Designing a minibinder against the RsbRD N-terminal domain

How does a small protein cover a surface where leucines and aromatic rings lie among charged side chains? It has to shield the greasy groups from water without burying a charge that has no partner. That is the problem posed by this largely helical site on a bacterial RsbT co-antagonist protein RsbRD N-terminal domain-containing protein.

Here is the target: MSIGRDHPLRKLFGELVARRFYREAGVPEPRIVEYVAALLTDFTHVDSLYRIRNARGQRLEEVAEMLIESDPRLEAASFDRERAVRKHIGDYTLFLTGMFPEYVASLSLRQLRLDAFIDYLKAGKESYRIVSAFDQFEYRTEAPLFRQLADSFESCVFGLNLVKRDLEALAQEAYSRWRNSLQ

And here is the starting binder, 65 residues long: MSKYTVFEIAIPSKKSGDYQRIFWILPPDGKDILPVFAPSRLSDEEVEKKVEEAIEIAKFLQEEE

Predicted starting complex, target first:
Amino acid sequence: MSIGRDHPLRKLFGELVARRFYREAGVPEPRIVEYVAALLTDFTHVDSLYRIRNARGQRLEEVAEMLIESDPRLEAASFDRERAVRKHIGDYTLFLTGMFPEYVASLSLRQLRLDAFIDYLKAGKESYRIVSAFDQFEYRTEAPLFRQLADSFESCVFGLNLVKRDLEALAQEAYSRWRNSLQ
Amino acid sequence: MSKYTVFEIAIPSKKSGDYQRIFWILPPDGKDILPVFAPSRLSDEEVEKKVEEAIEIAKFLQEEE
């Protein structure tokens, strides 16, 4: 079930992302903040994180597999499919590098994984750049946003790393207040 | 029964490596959402205990107001 824009989680993410993106990441772009807050909200569902399926209906769980699925010379059957998979690669890598940087850092140590050899920052940045090239018809209004996302990809990751630290601080503060009340 | 809702943010499907699972404790009125972090190495039982503790923390914060 998708979480609507008025949901308390959506509002919380919007506030945290706006603060860090404006103040520290150098991304004072309302459309980017809105997109990223929606992305964090959307990814409270595992089905959203693994929404890409191959022709056999199997969920793709590694960027290396998604890259094959996005390539019109390999598996992508249409321009709409190429764009959809590339957008997801951007979303997926931005989310993981932003919110799970320790997981991403550990991938190079797991050579049994295809993604041990994938640079998530480069894959995400390039994927959003490809999405931005789709600027016709229904895609026209979104193309500038994806160009900005591609250009600011590393800054968005840095901003999300700071948002994660804000969440950690929030949790620790709550715990400390509760712990002190038990005395 | 408690009306507190718990969401978990999506996590990597492969449970390898060190990362933090993140949960959201949503009070019934939807205010003062509490994030909860649990190391990926914790057992399901240990995570459940941390989430139950976090619900108690969220209730405390609601009453403190």

All the structures and effects we discuss come from computation, and none has been checked in the laboratory. Each candidate mutates the best binder so far, which we call the template.

1. We begin with Ile57 to Leu, in the binder's helix, where isoleucine rests against the target's Ala174, Tyr175 and Trp178. Predicted affinity decreases sharply, and the starting design remains the template. No reliable bound arrangement emerges, so we have no contacts to explain why moving a branch point costs so much here.

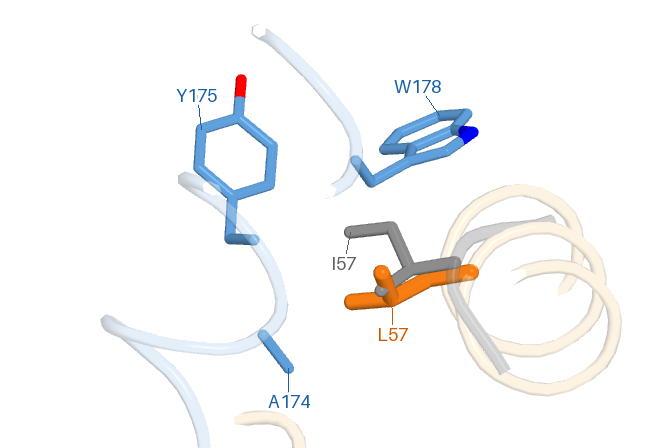
Ile57 to Leu beside target Ala174, Tyr175 and Trp178, with the old side chain gray, the new one orange and the target's residues blue. Only one of the repeated predictions is pictured each time, with dashes for its possible hydrogen bonds; the text counts only contacts that most of the models share.

2. Glu8 to Gln removes a charge from the binder's first strand, at a position that just grazes the target's Thr44. Predicted affinity is essentially unchanged, and we keep the template. Glutamine makes the same glancing contact, which suggests that this charge contributes little.

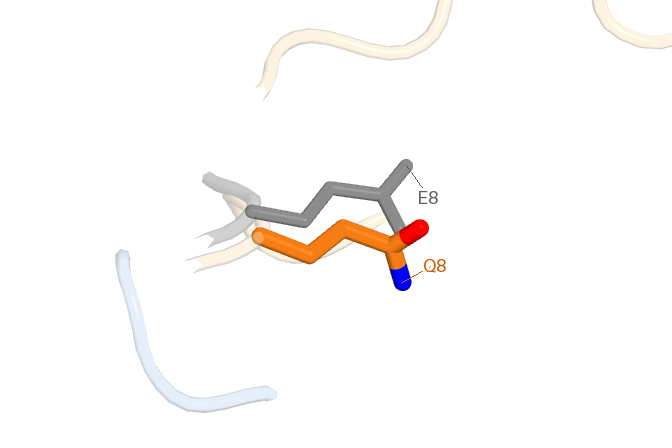
Glu8 to Gln, with no target residue near enough to be drawn.

3. In the third strand we try Pro35 to Leu. The proline nestles against the target's Leu167, Leu170 and Ala171. This mutation is expected to reduce affinity greatly, so proline stays. The candidate cannot be placed on the target with any certainty. Perhaps the compact ring fits where leucine cannot, or its backbone constraint helps shape the strand.

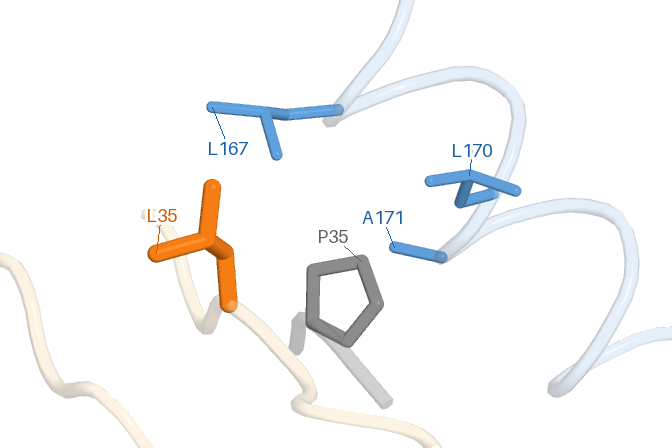
Pro35 to Leu, with target Leu167, Leu170 and Ala171.

4. Phe60 to Val changes a helix residue whose ring lies against the target's Arg177, Trp178 and Ser181. Predicted affinity decreases, and the template stands. Valine reaches only Trp178. The binder's Leu61 picks up contacts with Arg177 and Trp178, but apparently these cannot replace a broad aromatic face.

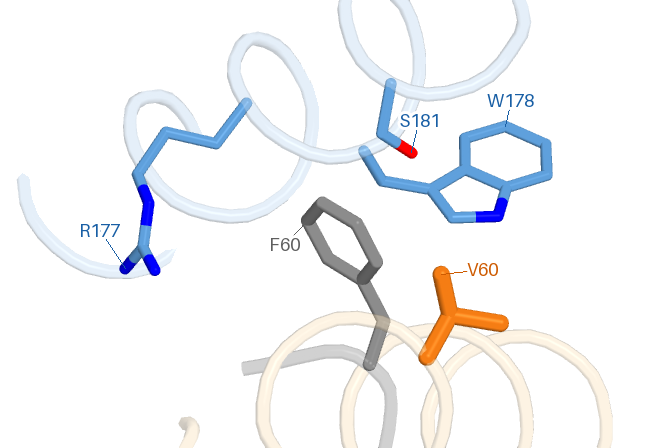
Phe60 to Val, with target Arg177, Trp178 and Ser181.

5. Next is Trp24 to Phe, in the second strand, facing a hydrophobic patch made of the target's Leu9, Leu12, Phe13 and Leu167. Predicted affinity increases substantially, and this candidate becomes the template. Phenylalanine meets the same residues, while the binder's Phe7 gains contact with the target's His7. The contacts alone hardly explain so large a gain; plausibly a smaller ring with no polar NH settles more comfortably into the patch.

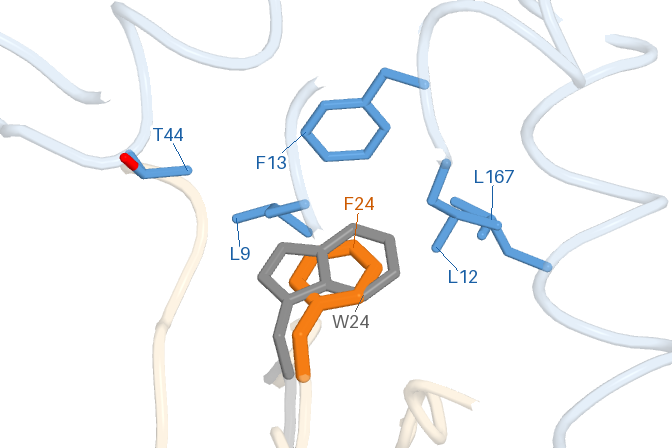
Trp24 to Phe among target Leu9, Leu12, Phe13, Thr44 and Leu167.

6. Ala10 to Met lengthens a loop residue that touches the target's Leu49 and shares a backbone-to-backbone hydrogen bond with its Phe43. Predicted affinity holds steady, so we retain alanine. Methionine preserves the bond and lies along the target's Thr44, His45 and Val46 in place of Leu49. The useful interaction may be the backbone one, which either residue supplies.

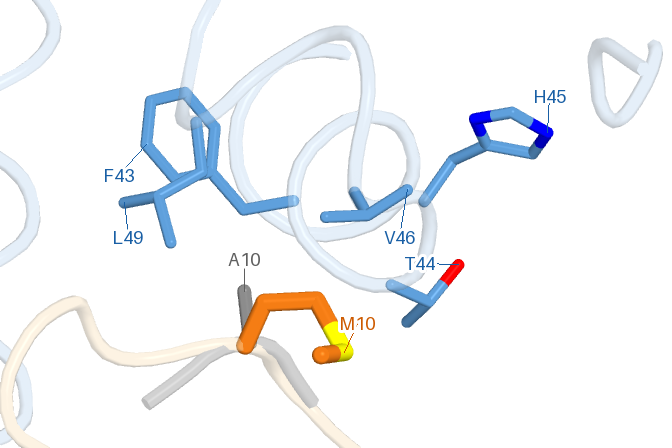
Ala10 to Met, with target Phe43, Thr44, His45, Val46 and Leu49.

7. Phe7 to Tyr adds a hydroxyl to a first-strand ring that contacts the target's Ile3, His7 and Leu9. We see no appreciable change in predicted affinity, and the template stays as it is. Tyrosine keeps those neighbors and forms a hydrogen bond to His7. Such a bond replaces bonds to water, which may be why it brings little net benefit.

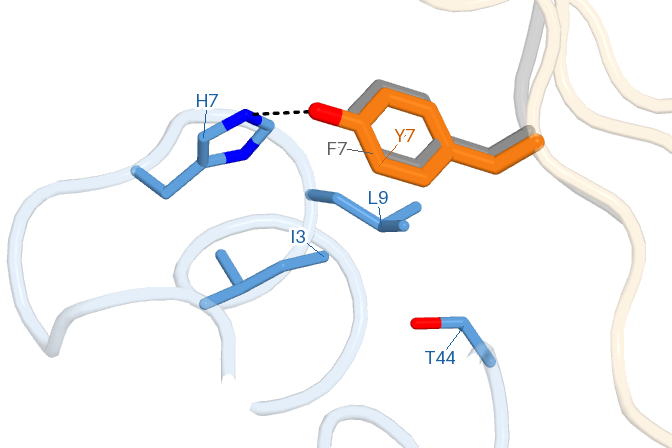
Phe7 to Tyr near target Ile3, His7, Leu9 and Thr44.

8. Now consider Ser13 to Asp. This loop serine leans on the target's Tyr50, with a backbone hydrogen bond to that residue and another hydrogen bond to the target's Glu61. Affinity is expected to stay about the same, and serine is kept. Aspartate loses both bonds and only brushes Tyr50, while the binder's Ile22 gains contact with the target's Phe100. Either those bonds are worth little or the new packing offsets their loss.

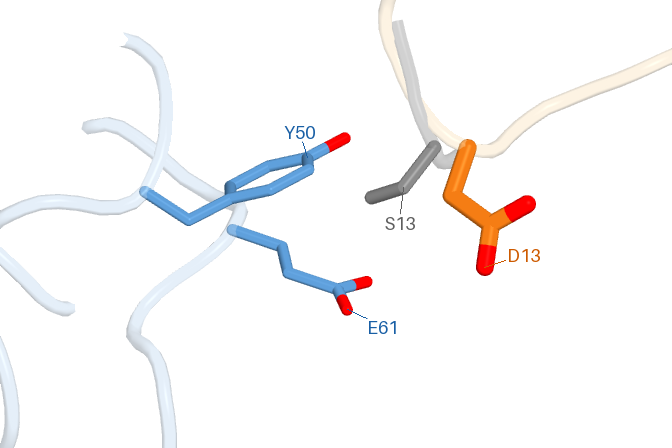
Ser13 to Asp, with target Tyr50 and Glu61.

9. Phe37 to Arg alters the third strand, where the ring sits against the target's Lys164, Leu167, Glu168 and Ala171. There is a large decrease in predicted affinity, and we set the candidate aside. Arginine hydrogen-bonds to the target's Gln172 but keeps only Glu168 of the old neighbors. Despite its charged residues, this patch seems to offer mainly hydrocarbon surface, including the stems of lysine and glutamate, which a ring covers well.

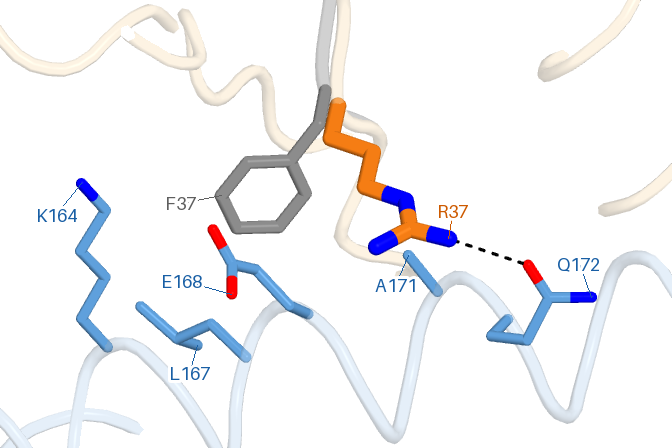
Phe37 to Arg, with target Lys164, Leu167, Glu168, Ala171 and Gln172.

10. This candidate combines Ile22 to Leu with Phe24 to Tyr, both in the second strand. Ile22 skims the target's Met99 and Lys164, while Phe24 meets its Leu9, Leu12, Phe13 and Leu167. The pair is expected to reduce affinity, and neither mutation is kept. Leu22 lightly touches Met99 and Leu167, and Tyr24 loses Leu12. A hydroxyl in a greasy patch is a plausible cost, but we cannot separate it from the other mutation.

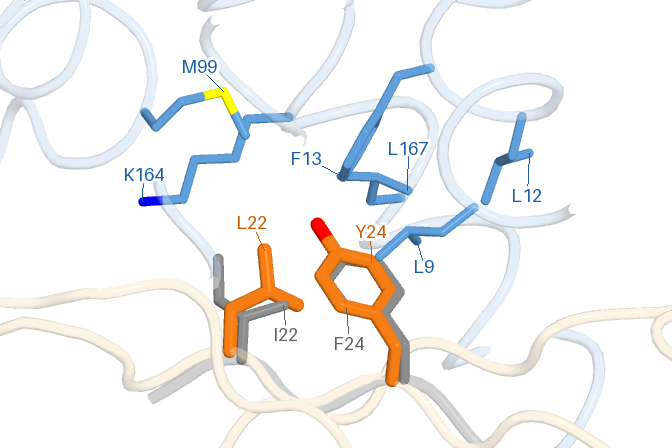
Ile22 to Leu and Phe24 to Tyr, with target Leu9, Leu12, Phe13, Met99, Lys164 and Leu167.

11. Leu34 to Glu places a charge in the third strand, where leucine has only marginal contact with the target's Leu170, Ala171 and Ala174. Predicted affinity decreases steeply, leaving the template in place. The modelled complex is too uncertain to interpret. Glutamate may be poorly hydrated beside these nonpolar residues, or leucine may support the binder's own fold.

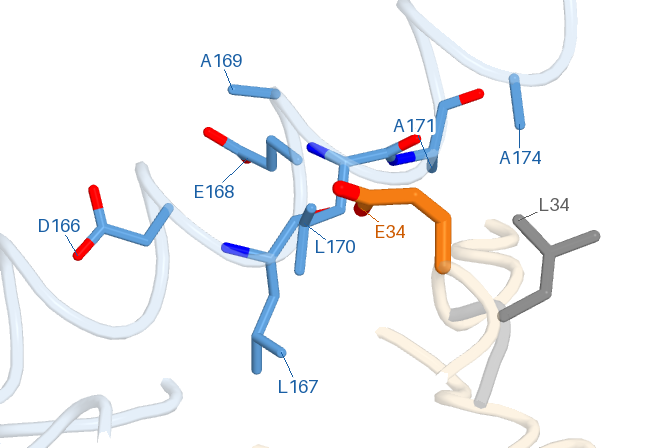
Leu34 to Glu, laid onto the template's pose, near target residues including Leu170, Ala171 and Ala174.

12. We now pair Phe7 to Tyr with Ile9 to Leu. The binder's Phe7 contacts the target's Ile3, His7 and Leu9, and its loop residue Ile9 contacts the target's Phe95 and Phe100. Together the mutations are expected to enhance affinity, and both enter the template. Tyr7 hydrogen-bonds to His7 and also reaches the target's Thr44, while the new leucine adds the target's Met99 to its aromatic neighbors. Since tyrosine alone is neutral, the gain probably comes from the leucine's fit, by itself or in cooperation with Tyr7.

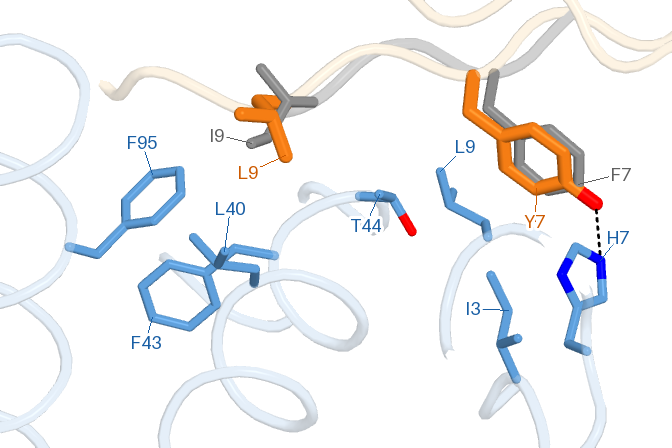
Phe7 to Tyr and Ile9 to Leu, with target Ile3, His7, Leu9, Leu40, Phe43, Thr44 and Phe95.

13. Glu8 to Asn comes with Ile22 to Phe. The glutamate grazes the target's Phe43 and Thr44, and the isoleucine now rests on its Phe100. Predicted affinity decreases, so we adopt neither. Asn8 remains peripheral, while Phe22 spreads across the target's Met99, Phe100, Lys164 and Leu167. Meanwhile the binder's Phe37 loses Lys164 and its Tyr7 loses Thr44. The larger ring may crowd its neighbors, though asparagine could also unsettle the first strand.

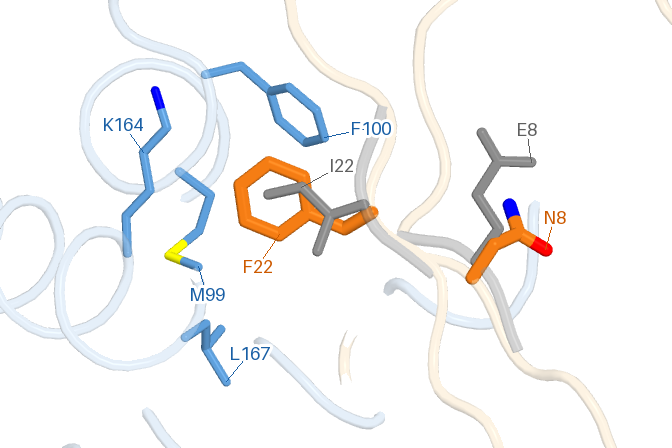
Glu8 to Asn and Ile22 to Phe, with target Met99, Phe100, Lys164 and Leu167.

14. Next we combine Ser16 to His with Ile57 to Leu. The loop serine touches the target's Arg110, and the isoleucine its Ala174, Tyr175 and Trp178. Predicted affinity hardly moves, and the template is retained. Both new residues keep those partners. Recall that Leu57 alone is strongly unfavorable in the starting design. Its effect seems to depend on the surrounding sequence, but the contacts do not tell us whether His16 or the inherited mutations make the difference.

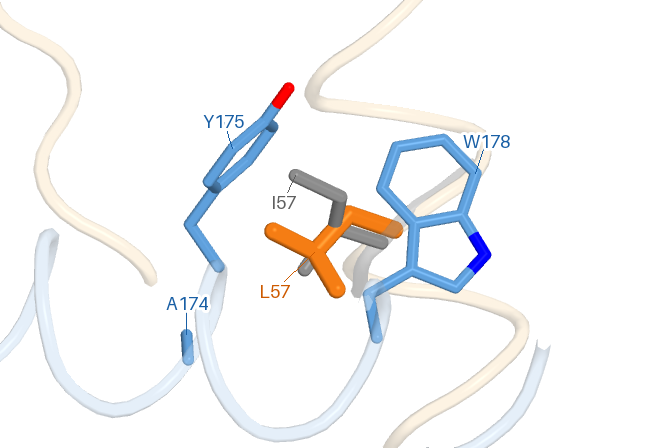
Ile57 to Leu, with target Ala174, Tyr175 and Trp178.

15. Ile11 to Ala and Ser13 to Asp share a loop. Ile11 lies against the target's Phe100, while Ser13 has no persistent partner in this template. Expected affinity is about level, and neither mutation goes forward. Alanine still reaches Phe100, and aspartate brushes the target's Arg113. The binder's Pro12 and Tyr19 gain contact with Phe100 as its Leu9 loses it, suggesting that the loop can redistribute its packing.

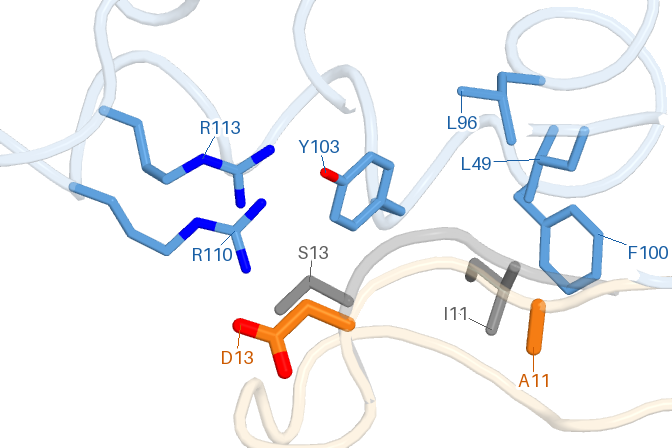
Ile11 to Ala and Ser13 to Asp, with target Leu49, Leu96, Phe100, Tyr103, Arg110 and Arg113.

16. Glu52 to Lys reverses a charge on the binder's helix, at a position with no lasting target contact. The mutation is neutral for predicted affinity, and glutamate stays. Lysine finds no partner either, which probably accounts for the indifference.

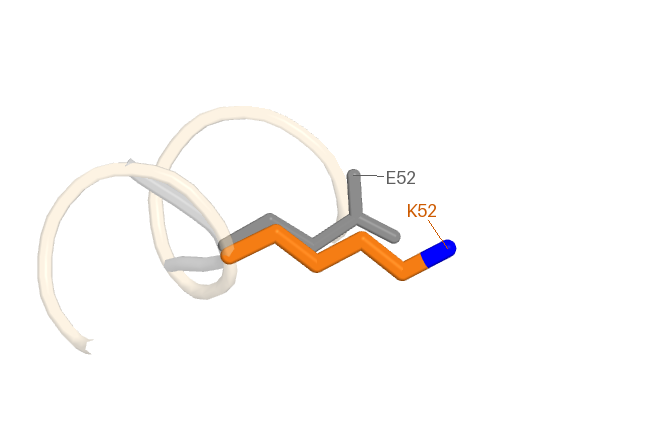
Glu52 to Lys, with no target residue close enough to appear.

17. Ile57 to Val trims the helix side chain that meets the target's Ala174, Tyr175 and Trp178. Predicted affinity remains much the same, so isoleucine is kept. Valine loses Tyr175 but holds Ala174 and Trp178, which appears to be sufficient.

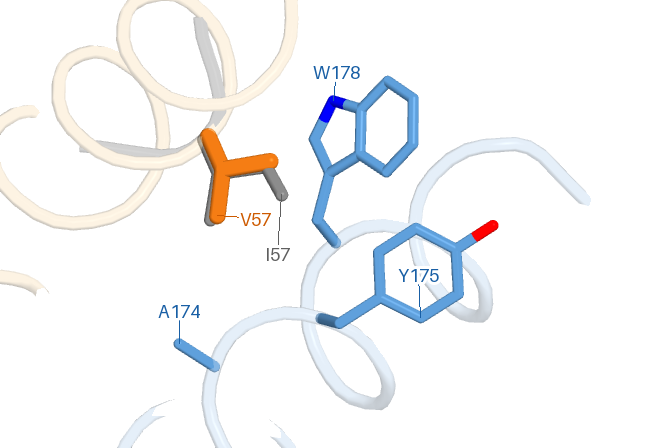
Ile57 to Val, with target Ala174, Tyr175 and Trp178.

The best design overall is candidate 12, which carries Phe7 to Tyr, Ile9 to Leu and Trp24 to Phe. Its predicted affinity is far higher than that of the starting design, and its interface is modelled with confidence.

Its sequence is: MSKYTVYELAIPSKKSGDYQRIFFILPPDGKDILPVFAPSRLSDEEVEKKVEEAIEIAKFLQEEE

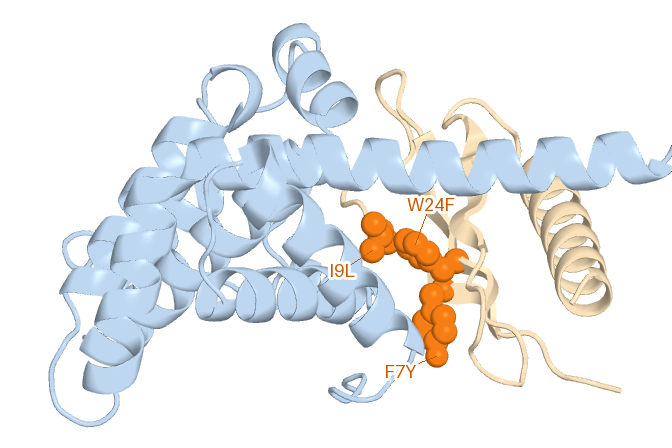
The whole final complex, with the target pale blue, the binder pale orange and the side chains that differ from the start as orange spheres.

So what does this target want? The predictions favor nonpolar side chains of well-matched size on the binder's strands. The clearest preference is phenylalanine at position 24, rather than tryptophan, against the target's Leu9, Phe13 and Leu167. Nearby, they favor the binder's compact Pro35 and aromatic Phe37 over the target's Leu167 and Ala171. Leucine at binder position 9, together with tyrosine at 7, suits the target's Phe95, Met99 and Phe100, and the backbone at position 10 bonds to the target's Phe43. Around the target's Trp178, the predictions favor a ring at binder position 60 and isoleucine or valine at 57, where leucine is tolerated in only one of the settings tried.

They disfavor glutamate at binder position 34, leucine at 35, arginine at 37 and valine at 60. Tyrosine at 24 and replacements for Ile22 also deserve caution, although these appear only in paired mutations. Changing the charge at 8, 13 or 52 does little, and an added hydrogen bond or a wider spread of contacts does not by itself raise predicted affinity.